Client: The target is the RNA-binding domain of transcription termination factor Rho from Borreliella burgdorferi: DVLFTGVLDVLSDGYGFLRTASNSYLSGGNDVYVSPSQIRLFNLRTGDILYGQIRSPRDGERFFAMVKIKSINDQD

My starting nanobody, numbered sequentially along its chain, is: QWQLVESGGGLVQAGGSLRLSCTASGFTSDPFLMGWYRQTAGNEREWVAFIDFIDDEDYADSVKGRFTISRDNAKNTVYLQMNSLKPEDTAVYYCAAKVFPGGSPGDIRRYWGQGTPVTVSS

Backbone model:
Amino acid sequence: DVLFTGVLDVLSDGYGFLRTASNSYLSGGNDVYVSPSQIRLFNLRTGDILYGQIRSPRDGERFFAMVKIKSINDQD
Amino acid sequence: QWQLVESGGGLVQAGGSLRLSCTASGFTSDPFLMGWYRQTAGNEREWVAFIDFIDDEDYADSVKGRFTISRDNAKNTVYLQMNSLKPEDTAVYYCAAKVFPGGSPGDIRRYWGQGTPVTVSS
């Protein structure tokens, strides 16, 4: 399990991606996917800072995925 | 070379069930999100349901509790189980897939199947 902090960008179709100033440390700009149910459950918005557990892409996948949100804007 | 192959549409009586399927092939990477839309004459396509690569799923309010989306990763196939069908569910149902070919998120592309018609008679 890998911990990650990033800024959420919610797209019009309801899913999102995390961005960070240190994307260069995550090898070439792979984005972290945030599922629509997480966004809806926690009422997340573009600009929210998310901290949580991520997993790496499996075979055929292009994204890291947020698997557990631990805090939002420094709140649990 | 990519394909989205839909099946399972048809004519059914109100209260009946249908199961739609959509198989994706030929993409450079697996679609990260697949789902179903439907369209009636003279209207825009209406979102129905999706499922993504981490098995998150969601439904339009009009179908929630009646329709269930699922996927089989081994076959790159998604299914839409449609129960308790109503005449209002009559539409052409389209499979949609979102694929990230690489680069920035602006490169995400949505691909459509040809559509499979569903008619629910009263």

Consultant: All structures and binding effects here are a prediction model's presumably reasonable guesses, not measurements.

Client: Suppose the binder gets tryptophan in place of both Phe32 and Asp58. What happens to binding?

Consultant: It probably weakens greatly, and no reliable complex emerges. Phe32 in CDR1 nestles against the target's Tyr15, Tyr33 and Phe63, while Asp58 in CDR2 forms a salt bridge with its Arg40. Crowding at the first site or lost charge at the second could be responsible.

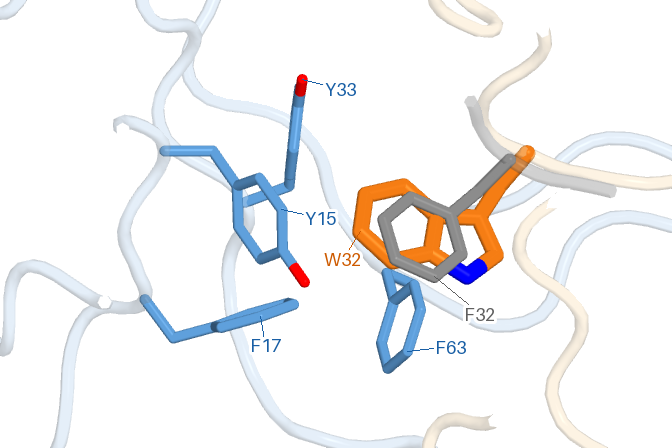
Tryptophan (orange) in place of Phe32 (gray), with target Tyr15, Tyr33 and Phe63 (blue). Each close-up shows one of several predicted models, with close polar atoms joined by dashes; the text counts only contacts that most of the models share.

Client: Could glycine in place of Ser29 and leucine in place of Phe32 weaken the interaction?

Consultant: Yes, likely by a lot, and the binder's placement becomes uncertain. Glycine removes the side chain of a residue touching target Arg62, and leucine may fit the aromatic cluster less well than a flat ring.

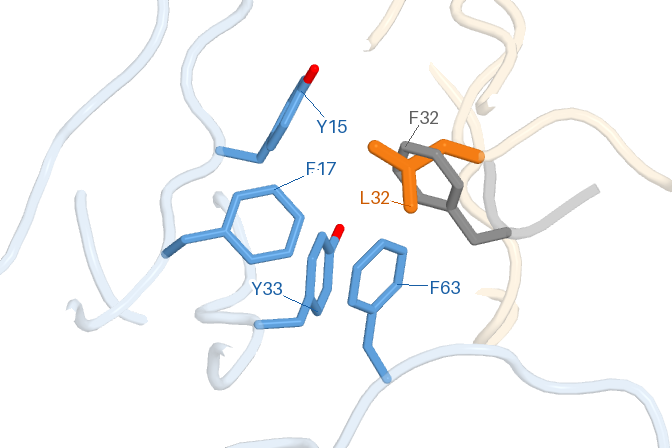
Leucine in place of Phe32, with target Tyr15, Tyr33 and Phe63.

Client: So if I introduce isoleucine in place of Phe100 and leucine in place of Pro105, does binding go down?

Consultant: No, predicted binding goes up, making this the parent sequence. In CDR3, Ile100 keeps the contacts with target Arg62 and Phe63, and the backbones of Ile100 and Gly102 gain hydrogen bonds to that arginine. Leu105 still meets target Asp31 and adds Phe17 and Phe63, plausibly burying more hydrophobic surface.

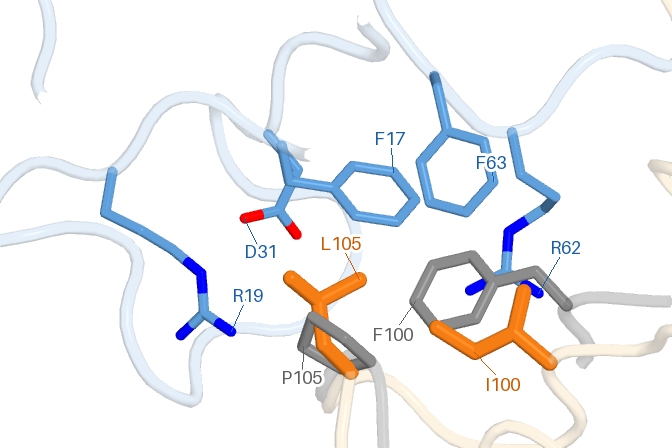
Isoleucine in place of Phe100 and leucine in place of Pro105, with target Phe17, Arg62 and Phe63.

Client: With methionine in place of Leu33, tryptophan in place of Phe53 and proline in place of Gly103, how well does it bind?

Consultant: Probably far less well, with no dependable docking. Leu33 rests on target Tyr15, and Phe53 against target Tyr33, Glu61 and Phe63. Tryptophan might overfill that space, or proline might distort CDR3.

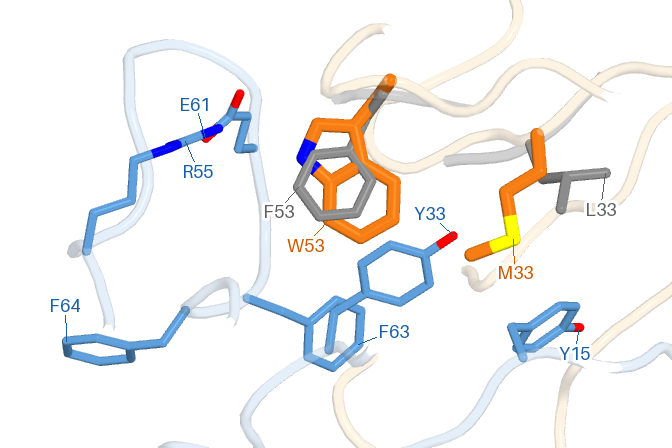
Methionine in place of Leu33 and tryptophan in place of Phe53, with target Tyr15, Tyr33 and Phe63.

Client: Suppose I pair methionine in place of Leu33 with leucine in place of Lys98?

Consultant: Binding would probably fall sharply, leaving no clear binding mode. Lys98 in CDR3 makes a salt bridge to target Asp13 and a hydrogen bond to target Tyr15. Leucine's side chain can make neither.

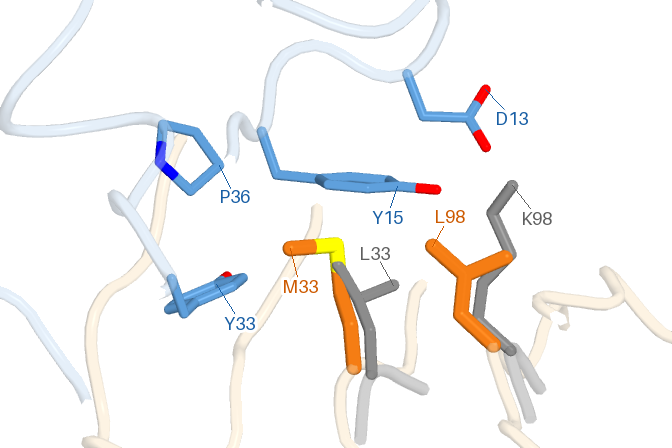
Methionine in place of Leu33 and leucine in place of Lys98, with target Asp13 and Tyr15.

Client: Could leucine in place of Phe50, asparagine in place of Lys98 and glutamine in place of Ile100 weaken binding?

Consultant: Unlikely; they are predicted to strengthen it, and this becomes the parent sequence. Asn98 hydrogen-bonds to target Asp13 and Tyr15, so the salt bridge seems dispensable. Leu50 still covers target Pro36, Gln100 keeps the backbone bond to target Arg62, and framework Trp47 now meets target Arg40. No single mutation can be credited.

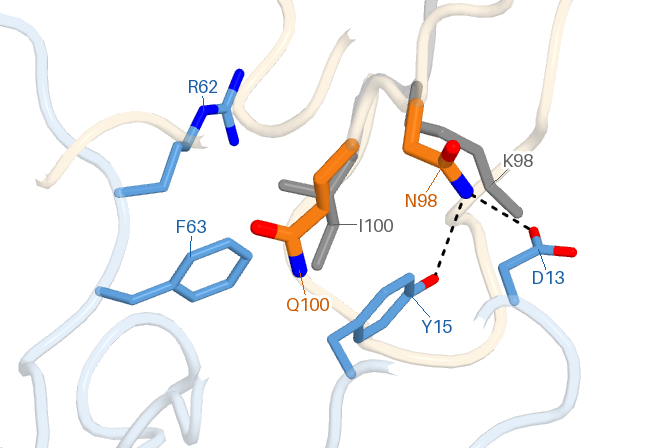
Asparagine in place of Lys98 and glutamine in place of Ile100, with target Asp13, Tyr15 and Arg62.

Client: If I introduce phenylalanine in place of both Tyr59 and Ile108, plus arginine in place of Gln100, does binding drop?

Consultant: Yes, steeply in the prediction. Arg100 gains a salt bridge to target Asp31 but sits near target Arg62, which may repel it. Phe108 spreads from target Phe17 onto Leu11 and Phe63, perhaps displacing binder Leu105, which loses its Phe17 contact. Position 59 stays peripheral.

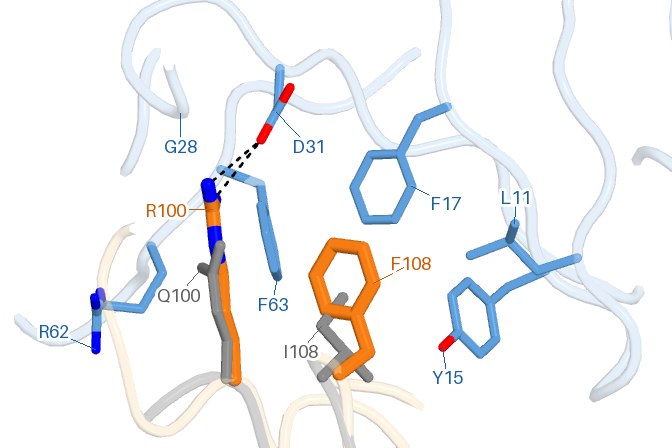
Arginine in place of Gln100 and phenylalanine in place of Ile108, with target Phe17, Asp31 and Arg62.

Client: With histidine in place of Leu50, arginine in place of Phe53 and tryptophan in place of Asp58, how does it bind?

Consultant: Probably much worse, and in a different orientation. These CDR2 positions leave target Pro36, Tyr33 and Arg40, with Arg53 moving to target Tyr25 and Trp58 to target Asp9. Losing hydrophobic packing and a salt bridge together may unseat the loop.

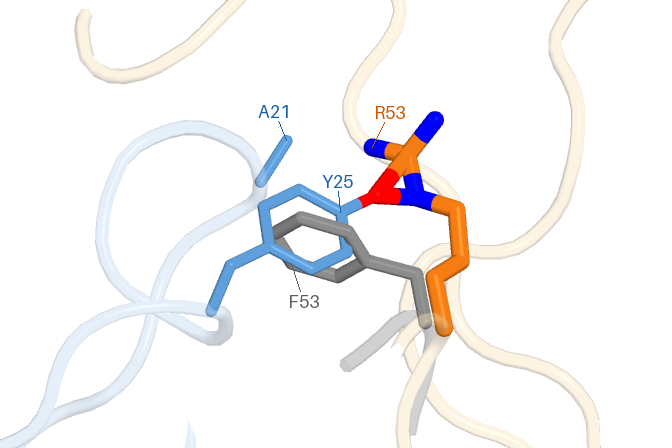
Arginine in place of Phe53, with the old binder overlaid on the new pose, near target Ala21 and Tyr25.

Client: Suppose I use tryptophan in place of Gly102 and asparagine in place of Arg110?

Consultant: Binding would probably weaken. Position 102 loses its backbone bond to target Arg62, and the shorter, neutral Asn110 loses the salt bridge to target Asp13. New backbone bonds elsewhere apparently fail to compensate.

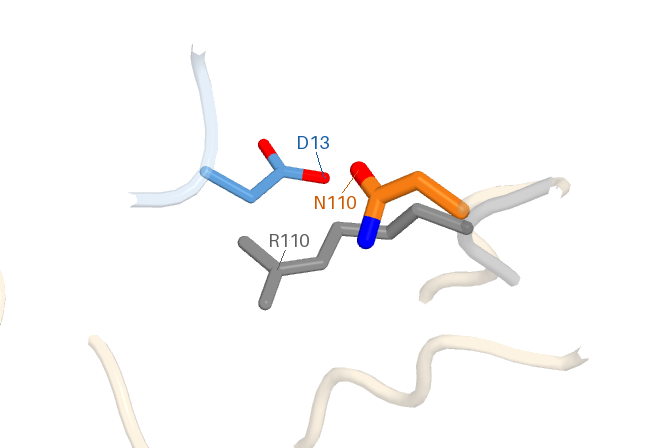
Asparagine in place of Arg110, with target Asp13.

Client: Could methionine in place of Leu33 and tyrosine in place of Gly103 weaken the interaction?

Consultant: Unlikely; it is expected to stay similar, and the parent sequence stands. Methionine preserves the hydrophobic contact with target Tyr15. Gly103 has no steady partner, and tyrosine only brushes the target's loops.

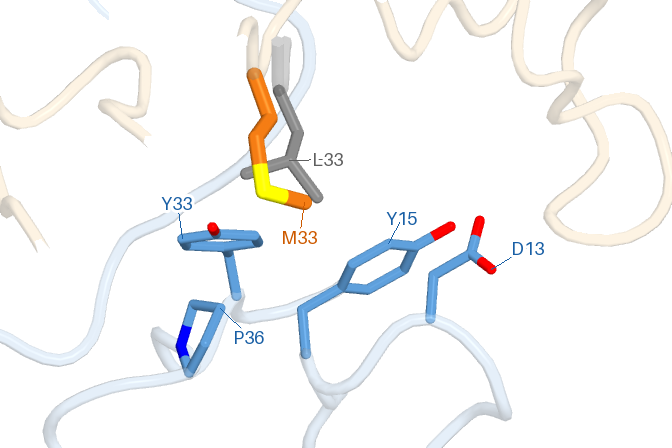
Methionine in place of Leu33, with target Tyr15 and Pro36.

Client: So with methionine in place of Leu33 and phenylalanine in place of Leu50, does binding go down?

Consultant: No, modelled binding holds steady, and neither mutation is kept. Met33 adds target Pro36 to its Tyr15 contact, and Phe50 covers that proline as leucine does. Both sites seem to tolerate these hydrophobic swaps.

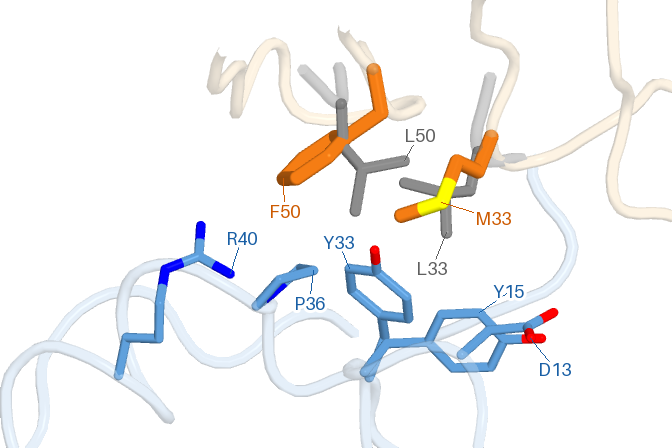
Methionine in place of Leu33 and phenylalanine in place of Leu50, with target Tyr15 and Pro36.

Client: With phenylalanine in place of Leu50, leucine in place of Asn98 and arginine in place of Gly103, how well does it bind?

Consultant: Probably far less well. Leu98 touches target Asp13 and Tyr15 without asparagine's hydrogen bonds, and Arg103 brings positive charge near target Arg62. Both are likelier culprits than Phe50, which the previous variant tolerates.

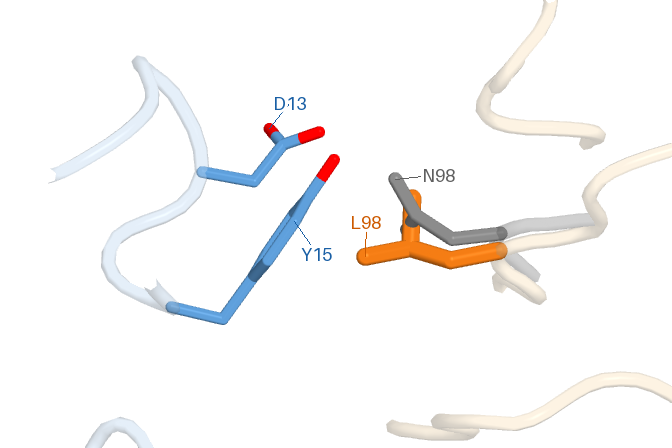
Leucine in place of Asn98, with target Asp13 and Tyr15.

Client: Suppose I put tryptophan in place of Phe53, threonine in place of Asp56 and tyrosine in place of Pro101?

Consultant: Binding would likely weaken severely, with no trustworthy structure to show why. Tryptophan may again crowd the site beside target Tyr33, threonine may disturb Asp56's hydrogen bonds to target Ser35 and Ser37, and losing proline could loosen CDR3.

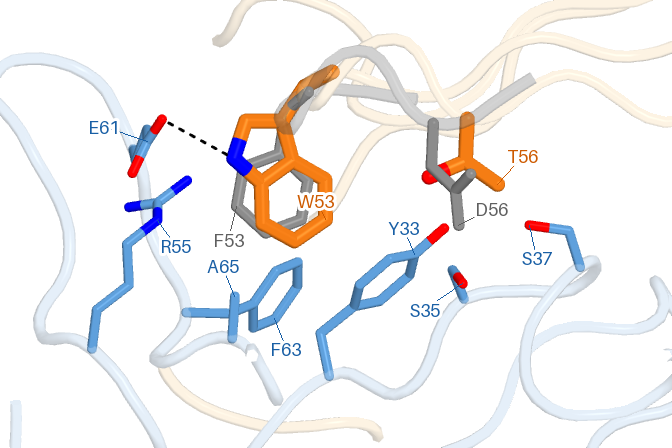
Tryptophan in place of Phe53 and threonine in place of Asp56, with target Tyr33, Ser35 and Ser37.

Client: Could tyrosine in place of Asp56 and isoleucine in place of Leu105 weaken binding?

Consultant: Unlikely; computed binding improves, and this becomes the parent sequence. Tyr56 trades aspartate's hydrogen bonds for packing along target Ser35, Ser37 and Gln38, and reaches far enough to hydrogen-bond to the target's Val67 backbone. Binder Asp52 and the Glu57 backbone take over bonding to the serines. Ile105 keeps target Phe17 and Asp31 but leaves Phe63, so the gain plausibly comes from CDR2.

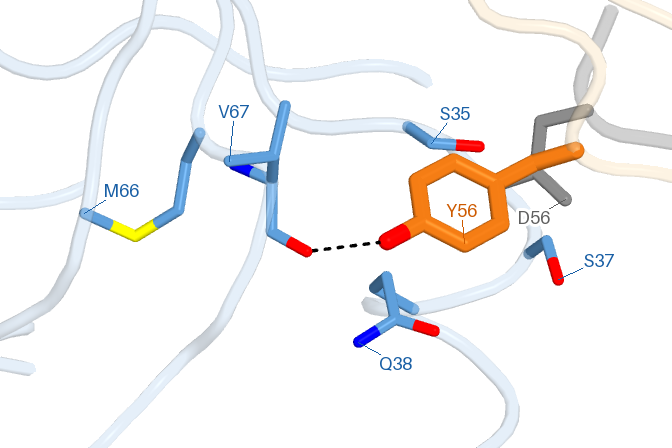
Tyrosine in place of Asp56, with target Ser35, Ser37, Gln38 and Val67.

Client: If I introduce valine in place of Tyr56, glutamine in place of Gly102 and tyrosine in place of Ile105, does binding drop?

Consultant: Yes, a large drop is predicted. The short Val56 reaches only target Ser35, and Gln102 loses the backbone bond to target Arg62. Tyr105 adds contacts, including a hydrogen bond to target Asp9, without rescuing the variant.

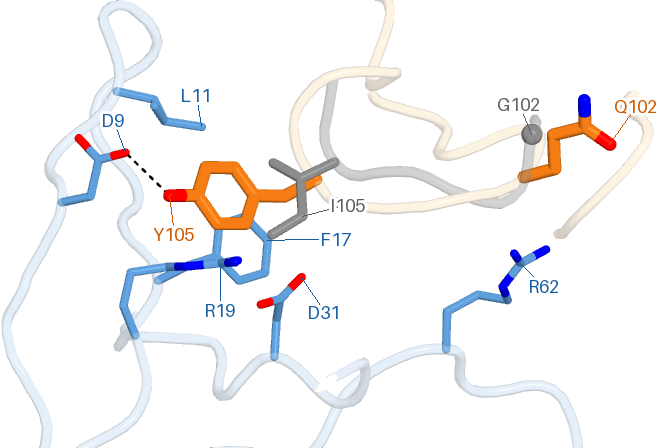
Glutamine in place of Gly102 and tyrosine in place of Ile105, with target Asp9, Phe17 and Arg62.

Client: With glycine in place of Ser104 and tryptophan in place of Ile105, how does it bind?

Consultant: Probably less well. Both gain backbone bonds to target Ser27, and tryptophan reaches target Leu11, but binder Gln100 and Gly102 lose their bonds to target Arg62. Accommodating the large ring may shift the loop.

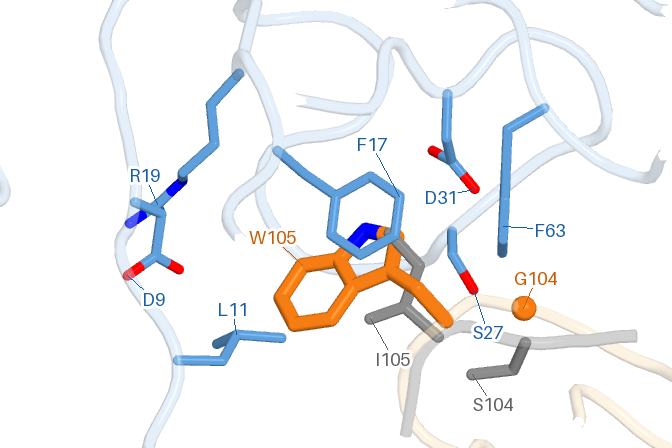
Glycine in place of Ser104 and tryptophan in place of Ile105, with target Leu11, Phe17 and Ser27.

Client: Suppose I put phenylalanine in place of Gln100 and leucine in place of Ile105?

Consultant: Probably little change, so the parent sequence stays. The backbone bonds to target Arg62 disappear, but Phe100 lies against that arginine and Leu105 adds target Phe63, perhaps offsetting the loss.

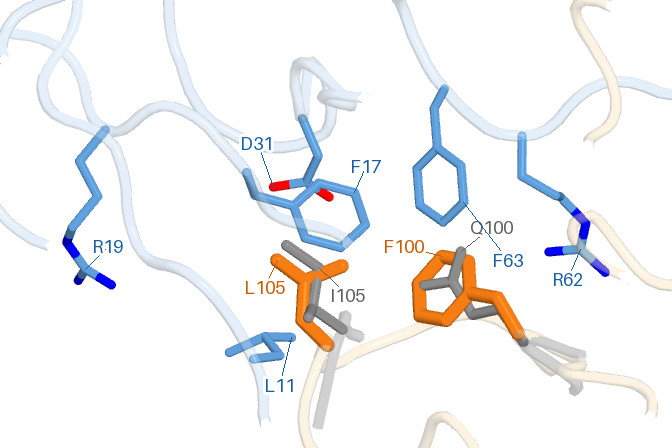
Phenylalanine in place of Gln100 and leucine in place of Ile105, with target Phe17, Arg62 and Phe63.

Client: Could methionine in place of both Ile105 and Ile108 weaken the interaction?

Consultant: Yes, it likely weakens slightly. Both keep their partners and add target Phe63, yet binder Gln100 and Gly102 lose their bonds to target Arg62. Flexible methionines may brace the loop less well than branched isoleucines.

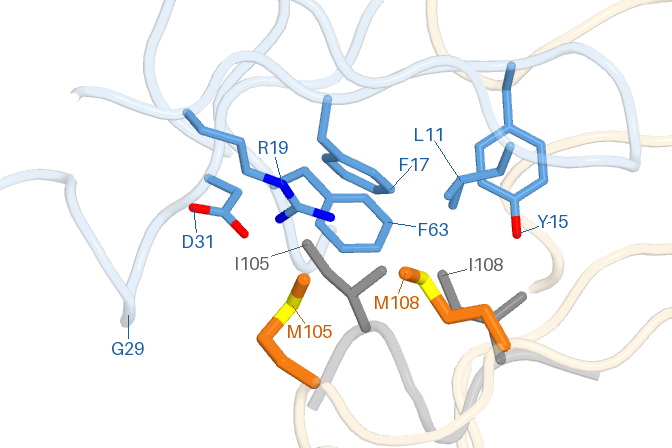
Methionine in place of Ile105 and Ile108, with target Tyr15, Phe17 and Phe63.

Client: So with lysine in place of Ser29, glutamine in place of Ile54 and valine in place of Ile108, does binding go down?

Consultant: Yes, it is expected to drop heavily, with no convincing complex. Glutamine puts a polar group where Ile54 meets target Tyr33 and Ala65, valine has less reach toward target Tyr15 and Phe17, and lysine might repel target Arg62. Any could contribute.

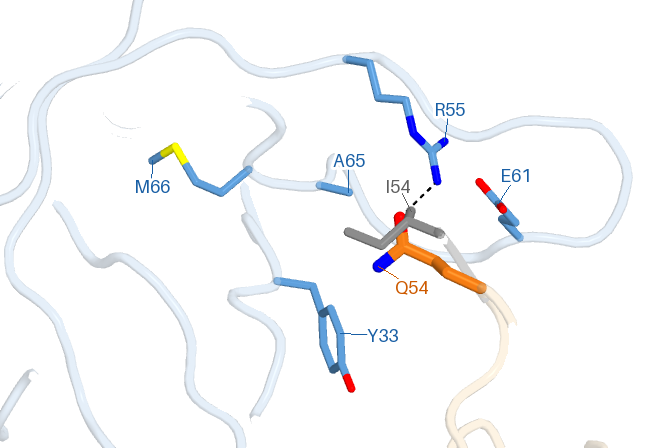
Glutamine in place of Ile54, with target Tyr33 and Ala65.

Client: Which design comes out best?

Consultant: The one with leucine in place of Phe50, tyrosine in place of Asp56, asparagine in place of Lys98, glutamine in place of Phe100 and isoleucine in place of Pro105. Its interface is confidently modelled, and its predicted binding is far better than the starting design's. Its sequence is: QWQLVESGGGLVQAGGSLRLSCTASGFTSDPFLMGWYRQTAGNEREWVALIDFIDYEDYADSVKGRFTISRDNAKNTVYLQMNSLKPEDTAVYYCAANVQPGGSIGDIRRYWGQGTPVTVSS

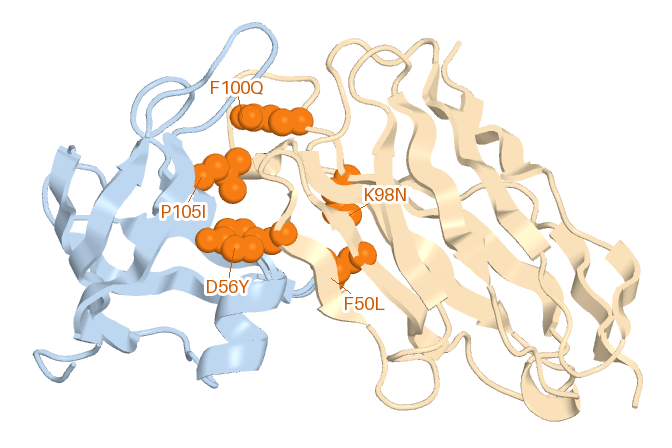
The whole final complex, with the target pale blue, the binder pale orange and side chains that differ from the start as orange spheres.

Client: What does this target want from a binder?

Consultant: The predictions favor hydrophobic side chains of moderate size against the target's Tyr15, Phe17, Tyr33, Pro36 and Phe63. On the binder, that means phenylalanine at 32 and 53, isoleucine at 54 and 108, and isoleucine or leucine at 105. Position 33 accepts leucine or methionine, and 50 leucine or phenylalanine.

Around that core, they favor Tyr56 reaching the target's Val67 backbone, Asp58 pairing with its Arg40, and both Arg110 and a hydrogen-bond donor at 98 facing its Asp13. Gln100 and Gly102 offer backbone bonds to target Arg62, though extra packing may substitute for these.

They disfavor tryptophan at 32, 53 or 58, large rings at 105 or 108, leucine at 98, replacing Gly102, and added positive charge near target Arg62. Those warnings are inferences, since each comes from combined mutations. Extra contacts do not by themselves improve predicted binding, especially when established ones are lost in exchange.